The surface that this nanobody (VHH) covers on its target, a GNAT family acetyltransferase, is mostly helical, with adjoining loops and a strand at the N-terminus. The structures described here are computed, and computation rather than measurement also decides whether a mutation strengthens, weakens or maintains binding.

Target sequence: MDISIFDIRDQDDVIALWRDCGLLTDKNDPYDDIRRKINHSPDLFFIGRRNGKIIATLMAGYEGRRGWINLLGVAPSAQKSGYGREIMHYAEKELAERGCIKINLQIRHTNKQAINFYQSLGYEEDLVLSMGKRL

Starting binder sequence: EVQLLESGGGLVQPGGSLRLSCAASGRTFSSYYMAWFRQAPGKERELVSEIKPNGNANYADSVKGRFTISRDNSKNTLYLQMNSLKPEDTAVYYCNALKLSKRTVSEYWGQGTLVTVSS

Structure prediction before any mutation:
């Protein structure tokens, strides 16, 4: 799998992949999500390709204390081929090289498949409440 | 290029043990992310266990506490010790290697070794 940083020419294909993965919601505009990421640590927005086709995305973040994984998507036609594991290991290595020592992520409590996937990579539940507020 | 060859599969009774081996070609084995996958008949291939270059290991919940992954970098060999085997562990087991470069993740697969757990 070939890894590159997101380029604006990828936008429509990335949003299509997110839609196919069920990652889009009515609460978030994917075009605004991309604009905000381009303006903040764009070098942590990873695109995975096979044979020139976009098959995976991962939006990573590092706020100086914790790494974050957002919008991990693998094309449905390419799922069960280990590409999620591949791009996760790539992102973890990139975050570690920046001095990150712990990575956080959020999983919907109903998404047992995602929970099992991350646990197989050594992720564990933090025994904390996660709270959010829209600004 | 990496070549991977599994061995150690076979027929074993429930509660029994097997040790799988995977011989890797080349001298850079120590830098690879190594893993065991398995595929049962009619099911999709699944990650069983992985071991990072730094020696940290992770396990699927279904095998945690029963299976142990290890590596011997001096012999370019990956191992899977499988204890307390169950019929649901019956599958073809595949050795897997990831090589991470600056802009590429290269993946390599073995041909697989069959493990059958049956009385």
């Amino acid at each position: 799998m070939d890894i590159s940083i997101f380029d604006i020419r990828d936008q429509d294909d990335v949003i299509a992949l997110w839609r196919d993965c069920g990652l889009l919601t009515d609460k978030n505009d994917p075009y605004d999500d991309i604009r905000r990421k381009i303006n903040h640590s764009p070098d942590l927005f990873f695109i995975g390709r096979r044979n020139g086709k976009i098959i995976a995305t991962l939006m990573a973040g590092y706020e100086g204390r914790r790494g974050w994984i957002n919008l991990l998507g693998v094309a449905p036609s390419a799922q069960k081929s280990g590409y999620g594991r591949e791009i996760m290991h790539y992102a973890e290595k990139e975050l570690a090289e920046r001095g990150c020592i712990k990575i956080n992520l959020q999983i919907r409590h109903t998404n047992k498949q995602a929970i099992n996937f991350y646990q197989s990579l050594g992720y564990e539940e933090d025994l904390v409440l996660s709270m959010g507020k829209r600004l | 290029e990496v070549q991977l060859l599994e061995s150690g599969g076979g027929l074993v009774q429930p509660g029994g043990s097997l040790r799988l081996s995977c011989a890797a070609s080349g001298r850079t084995f120590s830098s690879y992310y190594m893993a065991w996958f398995r595929q049962a008949p009619g099911k999709e291939r699944e990650l069983v266990s992985e071991i990072k270059p730094n020696g940290n290991a992770n396990y699927a919940d279904s095998v945690k506490g029963r299976f142990t992954i290890s590596r011997d970098n001096s012999k370019n060999t990956l191992y899977l010790q499988m204890n307390s085997l169950k019929p649901e562990d019956t599958a073809v087991y595949y050795c897997n290697a990831l090589k991470l470069s600056k802009r590429t993740v290269s993946e390599y697969w073995g041909q697989g070794t069959l493990v059958t757990v049956s009385s």

Numbering runs sequentially along each chain and follows no antibody scheme. At the start, the binder's three variable loops (CDR1 to CDR3) and part of its framework gather around a helical stretch of the target bearing Arg85, Glu86, His89, Tyr90 and Lys93. CDR3 also pairs with the backbone of target Met1 and Ile3. Each variant is made from the running best, initially the starting design, and compared with it.

## Variant 1: positions 50 and 101

Mutating binder glutamate 50 to aspartate and serine 101 to threonine has a strongly negative predicted effect. Glu50 in CDR2 forms a salt bridge with target Arg85 and a hydrogen bond to His89, while Ser101 in CDR3 only grazes target Tyr90. The variant cannot be placed reliably on the target. Aspartate keeps the charge but may be too short to reach both partners, although the threonine could also contribute.

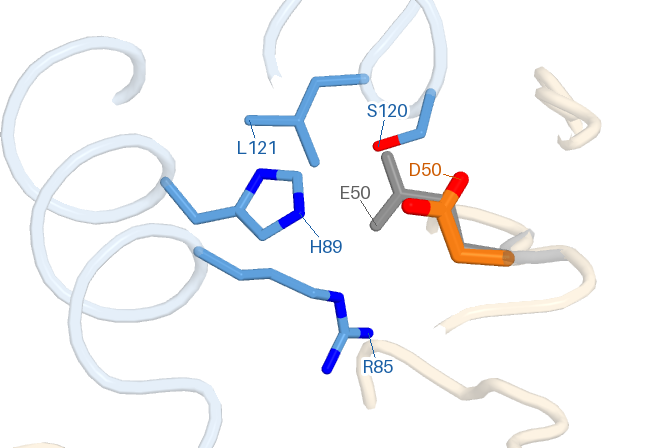
Glutamate 50 to aspartate is overlaid on the earlier pose, with the old side chain gray, the new one orange and target residues, including Arg85 and His89, blue. Each close-up shows one of several predicted models, with close polar atoms joined by dashes; the description keeps to bonds found in a majority of the models.

## Variant 2: positions 104 and 107

With threonine 104 to glutamate and glutamate 107 to tyrosine, the nanobody is predicted to bind much more weakly. Before the change, Thr104 lightly brushes target Met1, Asp2 and Ile3, and Glu107 rests against the similarly charged target Glu86. No dependable complex emerges afterward. A new acid near Asp2 or a bulky ring near Glu86 could be responsible.

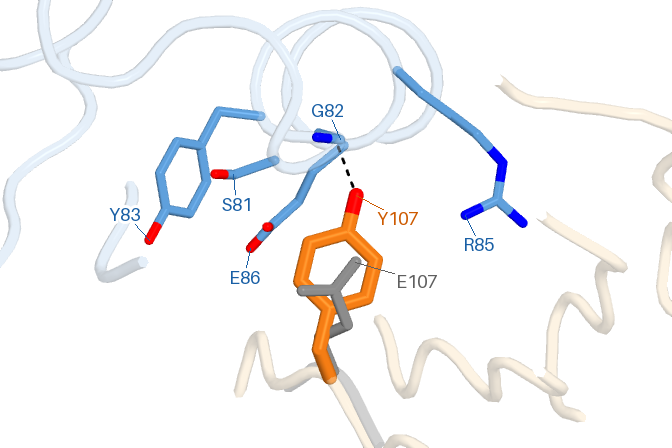
Glutamate 107 to tyrosine is shown with target Tyr83, Arg85 and Glu86.

## Variant 3: position 98

Changing leucine 98 to isoleucine in CDR3 is expected to hurt binding. Both side chains lie against target Arg85 and Glu86, so the contacts alone do not explain the loss. Isoleucine branches closer to the backbone and may fit less comfortably along the nonpolar stems of these charged residues.

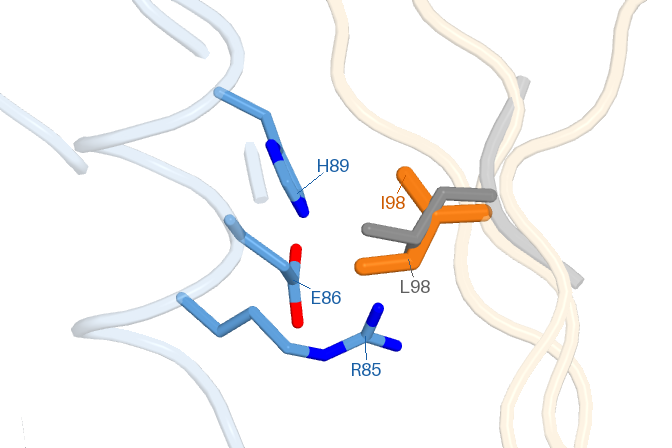
Leucine 98 to isoleucine appears beside target Arg85, Glu86 and His89.

## Variant 4: positions 33 and 101

Together, binder tyrosine 33 to threonine and serine 101 to proline are expected to hurt binding severely. Tyr33 in CDR1 leans on target His89 in the running best, whereas the variant's position is uncertain. Threonine probably cannot replace the broad aromatic surface, and proline may distort CDR3 near target Tyr90. The two effects cannot be separated here.

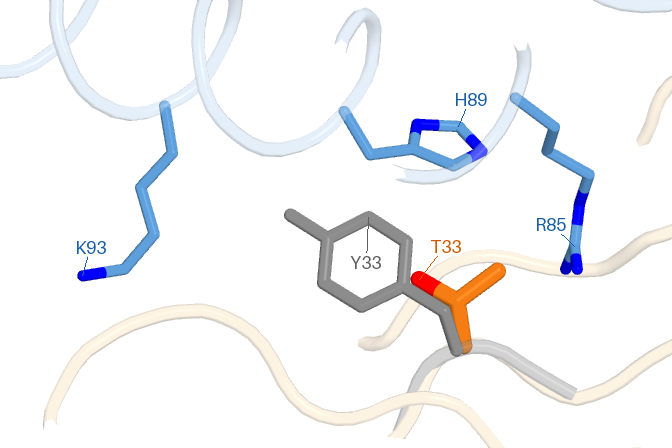
Tyrosine 33 to threonine is overlaid on the earlier pose near target Arg85, His89 and Lys93.

## Variant 5: positions 100 and 103

The CDR3 mutations leucine 100 to aspartate and arginine 103 to phenylalanine have a large negative predicted effect. Leu100 originally sits against target His89 and Lys93, and Arg103 shares a backbone hydrogen bond with target Ile3. The variant has no trustworthy bound arrangement. Although aspartate could in principle pair with Lys93, losing leucine's nonpolar surface may cost more, and the phenylalanine's share is unknown.

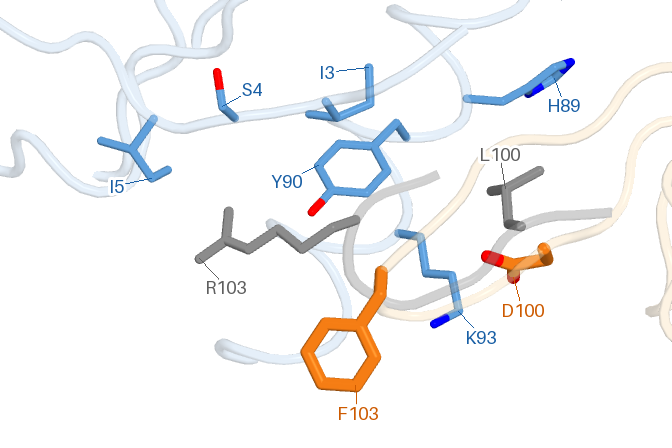
Leucine 100 to aspartate and arginine 103 to phenylalanine are overlaid on the earlier pose with target Ile3, His89 and Lys93.

## Variant 6: positions 102 and 103

A binder carrying lysine 102 to methionine and arginine 103 to methionine is predicted to bind far more weakly. The original residues use their backbones to hydrogen-bond with target Tyr90 and Ile3, respectively. Methionine could make the same bonds, yet the variant finds no convincing placement. Removing two neighboring positive charges may alter the loop's shape or electrostatics.

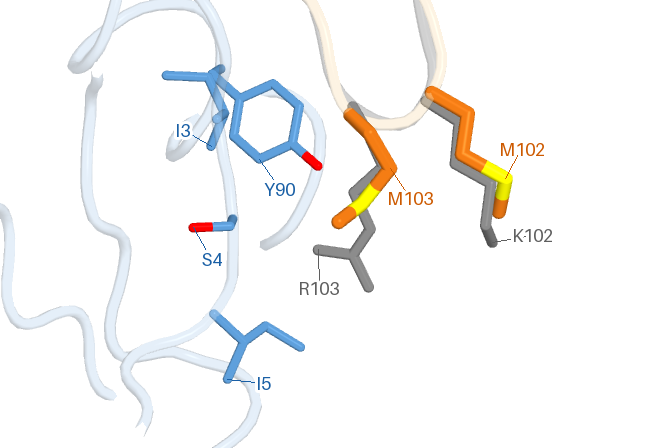
Lysine 102 to methionine and arginine 103 to methionine are drawn with target Ile3 and Tyr90.

## Variant 7: position 50

On its own, binder glutamate 50 to threonine has a negative predicted effect. The salt bridge to target Arg85 and the hydrogen bond to His89 disappear, and the binder sits differently, with Thr50 just reaching target Arg19 and Asp20. In line with the aspartate variant, this suggests that glutamate's combination of length and charge helps anchor the original orientation.

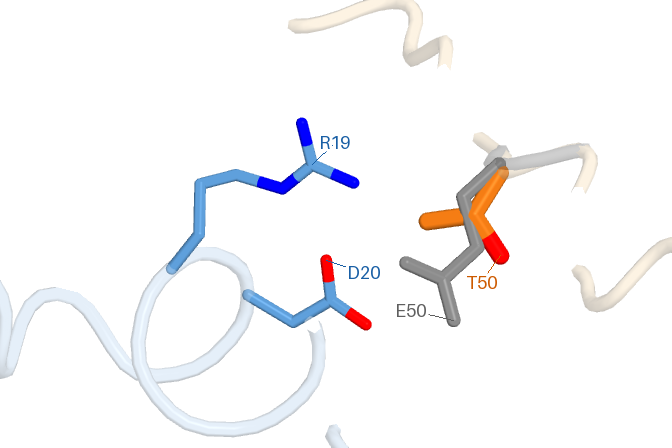
Glutamate 50 to threonine is shown near target Arg19 and Asp20, with the old binder overlaid on the new pose.

## Variant 8: positions 52 and 103

With lysine 52 to leucine and arginine 103 to histidine, the nanobody is predicted to bind much more tightly. Position 52 in CDR2 exchanges a salt bridge with target Glu92 for a glancing contact with His89, while His103 keeps the backbone hydrogen bond to target Ile3. The salt bridge thus appears dispensable, but these contacts do not account for the gain, and neither mutation can take the credit alone. Both are carried forward in the new running best.

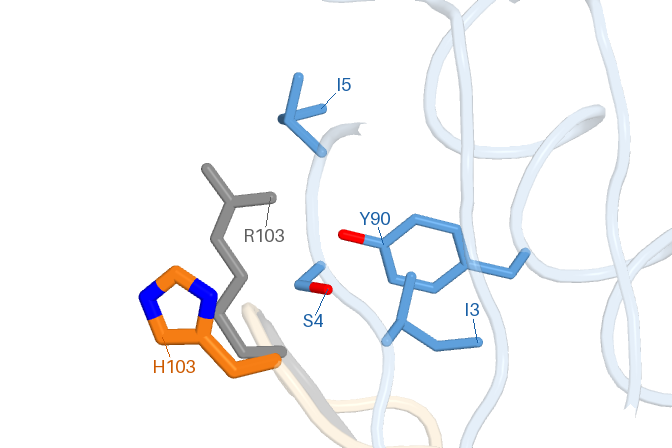
Arginine 103 to histidine appears alongside target Ile3, Ser4, Ile5 and Tyr90.

## Variant 9: positions 98 and 101

Mutating leucine 98 to tryptophan and serine 101 to histidine in CDR3 is expected to hurt binding greatly. Leu98 fits against target Arg85 and Glu86 and Ser101 skims target Tyr90, but their replacements yield no reliable complex. Tryptophan may be too large for a site where even isoleucine is disfavored, though histidine adds bulk as well.

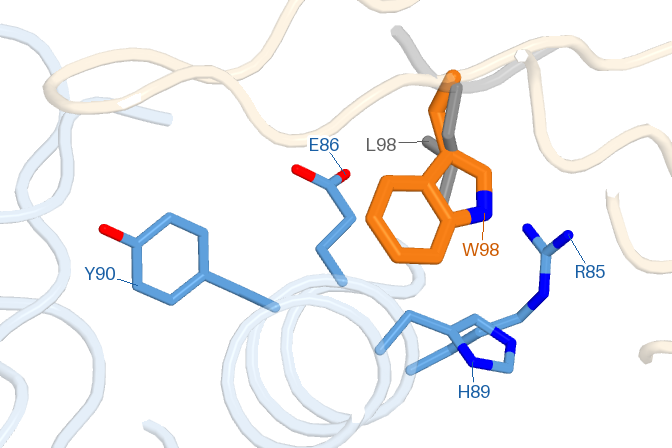
Leucine 98 to tryptophan is overlaid on the earlier pose beside target Arg85, Glu86, His89 and Tyr90.

## Variant 10: positions 33 and 52

For binder tyrosine 33 to lysine with leucine 52 to arginine, the predicted effect is strongly negative. Tyr33 and, more faintly, Leu52 touch target His89 in the running best, while the variant's docking is unresolved. Plausible causes are the loss of the aromatic ring and the arrival of two positive charges near a helix that already carries Arg85 and Lys93.

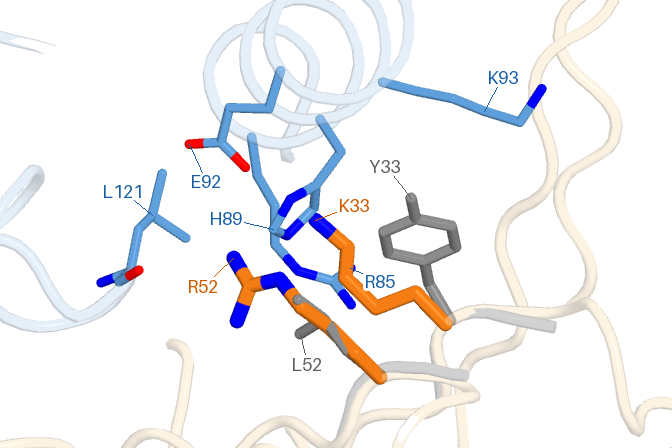
Tyrosine 33 to lysine and leucine 52 to arginine are overlaid on the earlier pose with target Arg85, His89, Glu92 and Lys93.

## Variant 11: positions 100 and 104

Combining leucine 100 to tyrosine with threonine 104 to leucine gives a nanobody predicted to bind far more weakly. Leu100 normally contacts target His89 and Lys93, and Thr104 lies loosely along the target's N-terminal strand. The new model is too uncertain to assign contacts. Tyrosine may crowd the helix, or leucine may suit the strand pairing less well than threonine does.

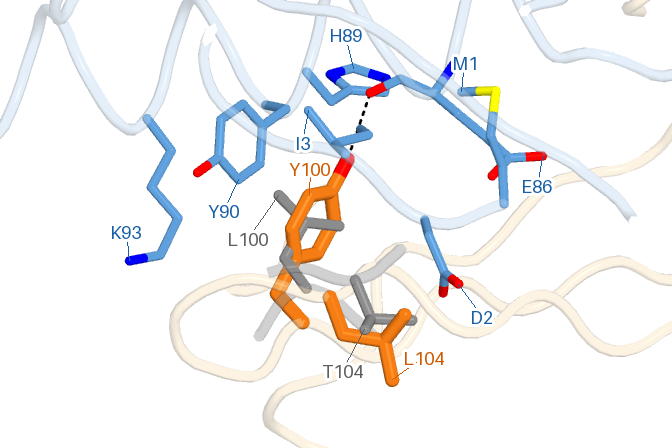
Leucine 100 to tyrosine and threonine 104 to leucine are shown with target Met1, Asp2, Ile3, His89 and Lys93.

## Variant 12: positions 28 and 99

Threonine 28 to glycine in CDR1 and lysine 99 to leucine in CDR3 are together expected to help binding. Neither position makes a consistent contact with the target before or after, so the interface offers no direct explanation. An indirect effect on loop conformation or overall charge is possible. This variant becomes the running best, and both mutations are retained.

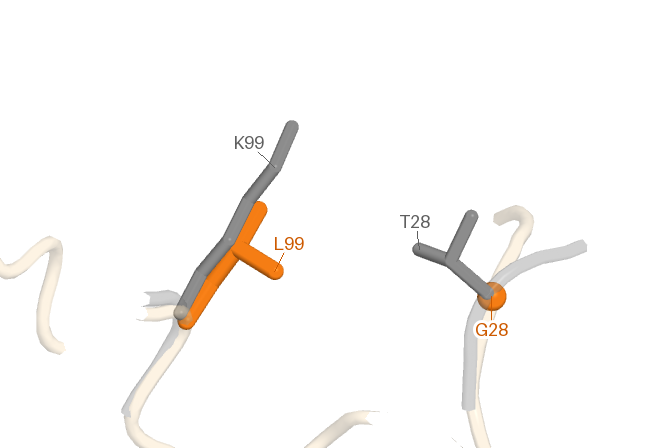
Threonine 28 to glycine and lysine 99 to leucine are shown, with no target residue near enough to draw.

## Variant 13: positions 33 and 100

Binder tyrosine 33 to threonine, now paired with leucine 100 to asparagine, has a large negative predicted effect. Both original side chains press on target His89, and Leu100 also meets target Lys93. With small polar residues in their place, the binder has no well-defined position, possibly because too little surface remains to cover this part of the helix.

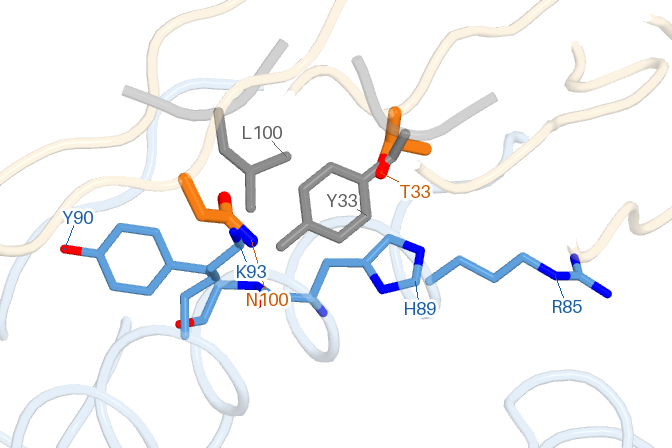
Tyrosine 33 to threonine and leucine 100 to asparagine appear with target Arg85, His89, Tyr90 and Lys93.

## Variant 14: position 33

The single mutation of binder tyrosine 33 to leucine is expected to hurt binding substantially. Leucine still contacts target His89, so merely touching that residue seems insufficient. Tyrosine's flat ring or its hydroxyl may suit the histidine's surroundings better, an inference consistent with the threonine and lysine variants.

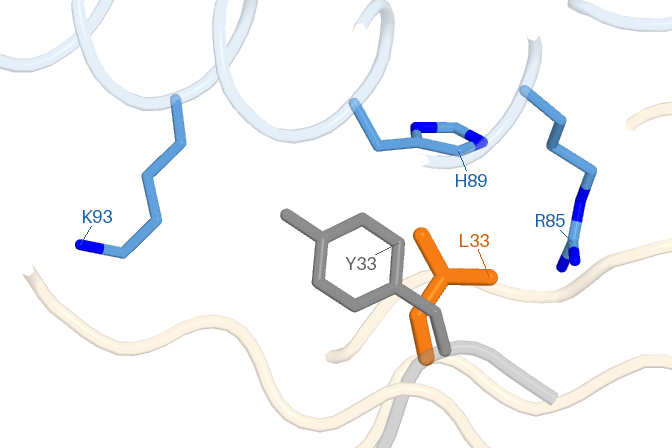
Tyrosine 33 to leucine is drawn beside target Arg85, His89 and Lys93.

## Variant 15: position 107

Changing glutamate 107 to serine in CDR3 has a positive predicted effect. Glu107 holds a negative charge close to target Glu86, whereas the small, neutral serine makes only marginal contact with it. Relief of that repulsion probably outweighs the accompanying loss of packing between binder Val105 and target Ile3. The earlier tyrosine also removed the charge, but it is bulkier and came with a second mutation. Ser107 joins the running best.

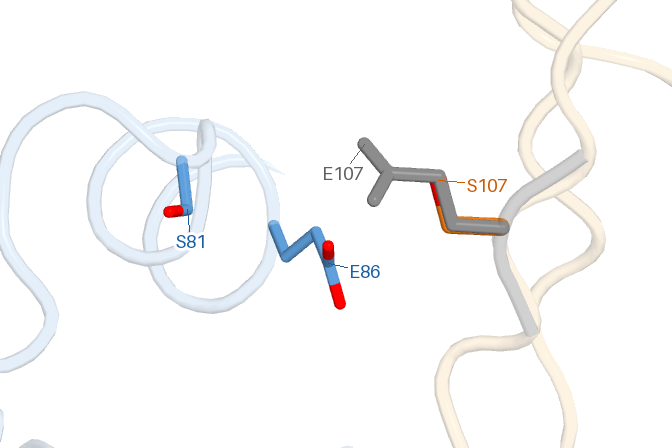
Glutamate 107 to serine is shown near target Ser81 and Glu86.

## Variant 16: positions 100 and 105

With leucine 100 to glutamate and valine 105 to methionine, the nanobody is predicted to bind more weakly. Glu100 gains a salt bridge with target Lys93 but no longer covers His89. Met105 keeps valine's contacts with target Met1, Glu86 and Tyr90 and adds Ile3, while binder Thr104 gains a hydrogen bond to target Asp2.

Elsewhere, binder Phe37 and Leu98 lose their packing against target Arg85, and binder Lys102 loses its hydrogen bond to target Tyr90. The new contacts apparently fail to compensate for a looser fit along the helix.

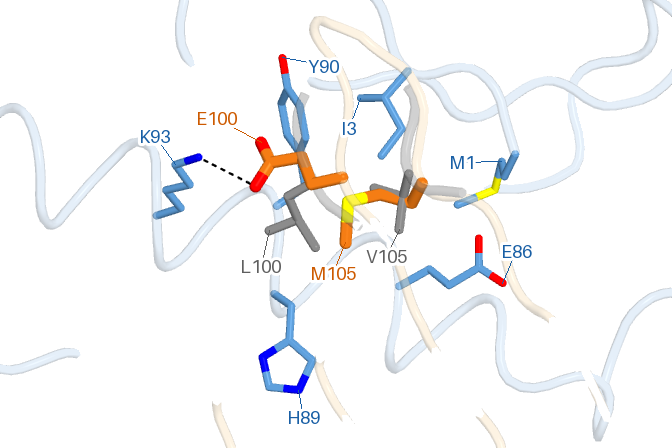
Leucine 100 to glutamate and valine 105 to methionine appear with target Met1, Ile3, Glu86, His89, Tyr90 and Lys93.

## The resulting design and the target's preferences

The best design overall is variant 15, which is predicted to bind much more tightly than the start and has a confidently modelled interface. It carries threonine 28 to glycine, lysine 52 to leucine, lysine 99 to leucine, arginine 103 to histidine and glutamate 107 to serine.

Final binder sequence: EVQLLESGGGLVQPGGSLRLSCAASGRGFSSYYMAWFRQAPGKERELVSEILPNGNANYADSVKGRFTISRDNSKNTLYLQMNSLKPEDTAVYYCNALLLSKHTVSSYWGQGTLVTVSS

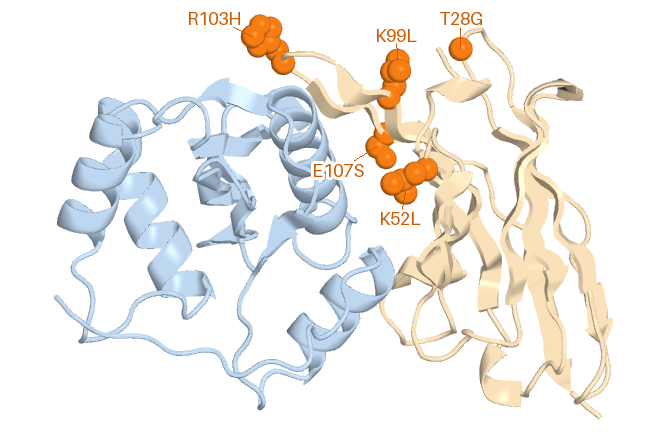
The whole final complex shows the target in pale blue, the binder in pale orange and the side chains that differ from the start as orange spheres.

The predictions favor a close fit around target Arg85 and His89. Single mutations support three binder residues there: an aromatic tyrosine at 33, a long, acidic glutamate at 50 and a leucine at 98. Leucine also appears preferred at 100, though that evidence comes only from paired mutations.

Around this core, the modelled binder holds target Met1 and Ile3 through the backbones of Val105 and His103, and target Tyr90 through that of Lys102. Binder Phe37, Leu47 and Asn96 contact target Arg85, binder Glu44 pairs with target Lys80, and binder Asn58 meets target Leu121 and Gly122, although no variant tests these five positions.

The predictions also favor a small, neutral residue at binder position 107, along with Leu52 paired with His103 and Gly28 paired with Leu99. They argue against placing an acid beside target Glu86, shortening the side chain that reaches from position 50 to target Arg85, or trading nonpolar packing on the helix for added polar contacts.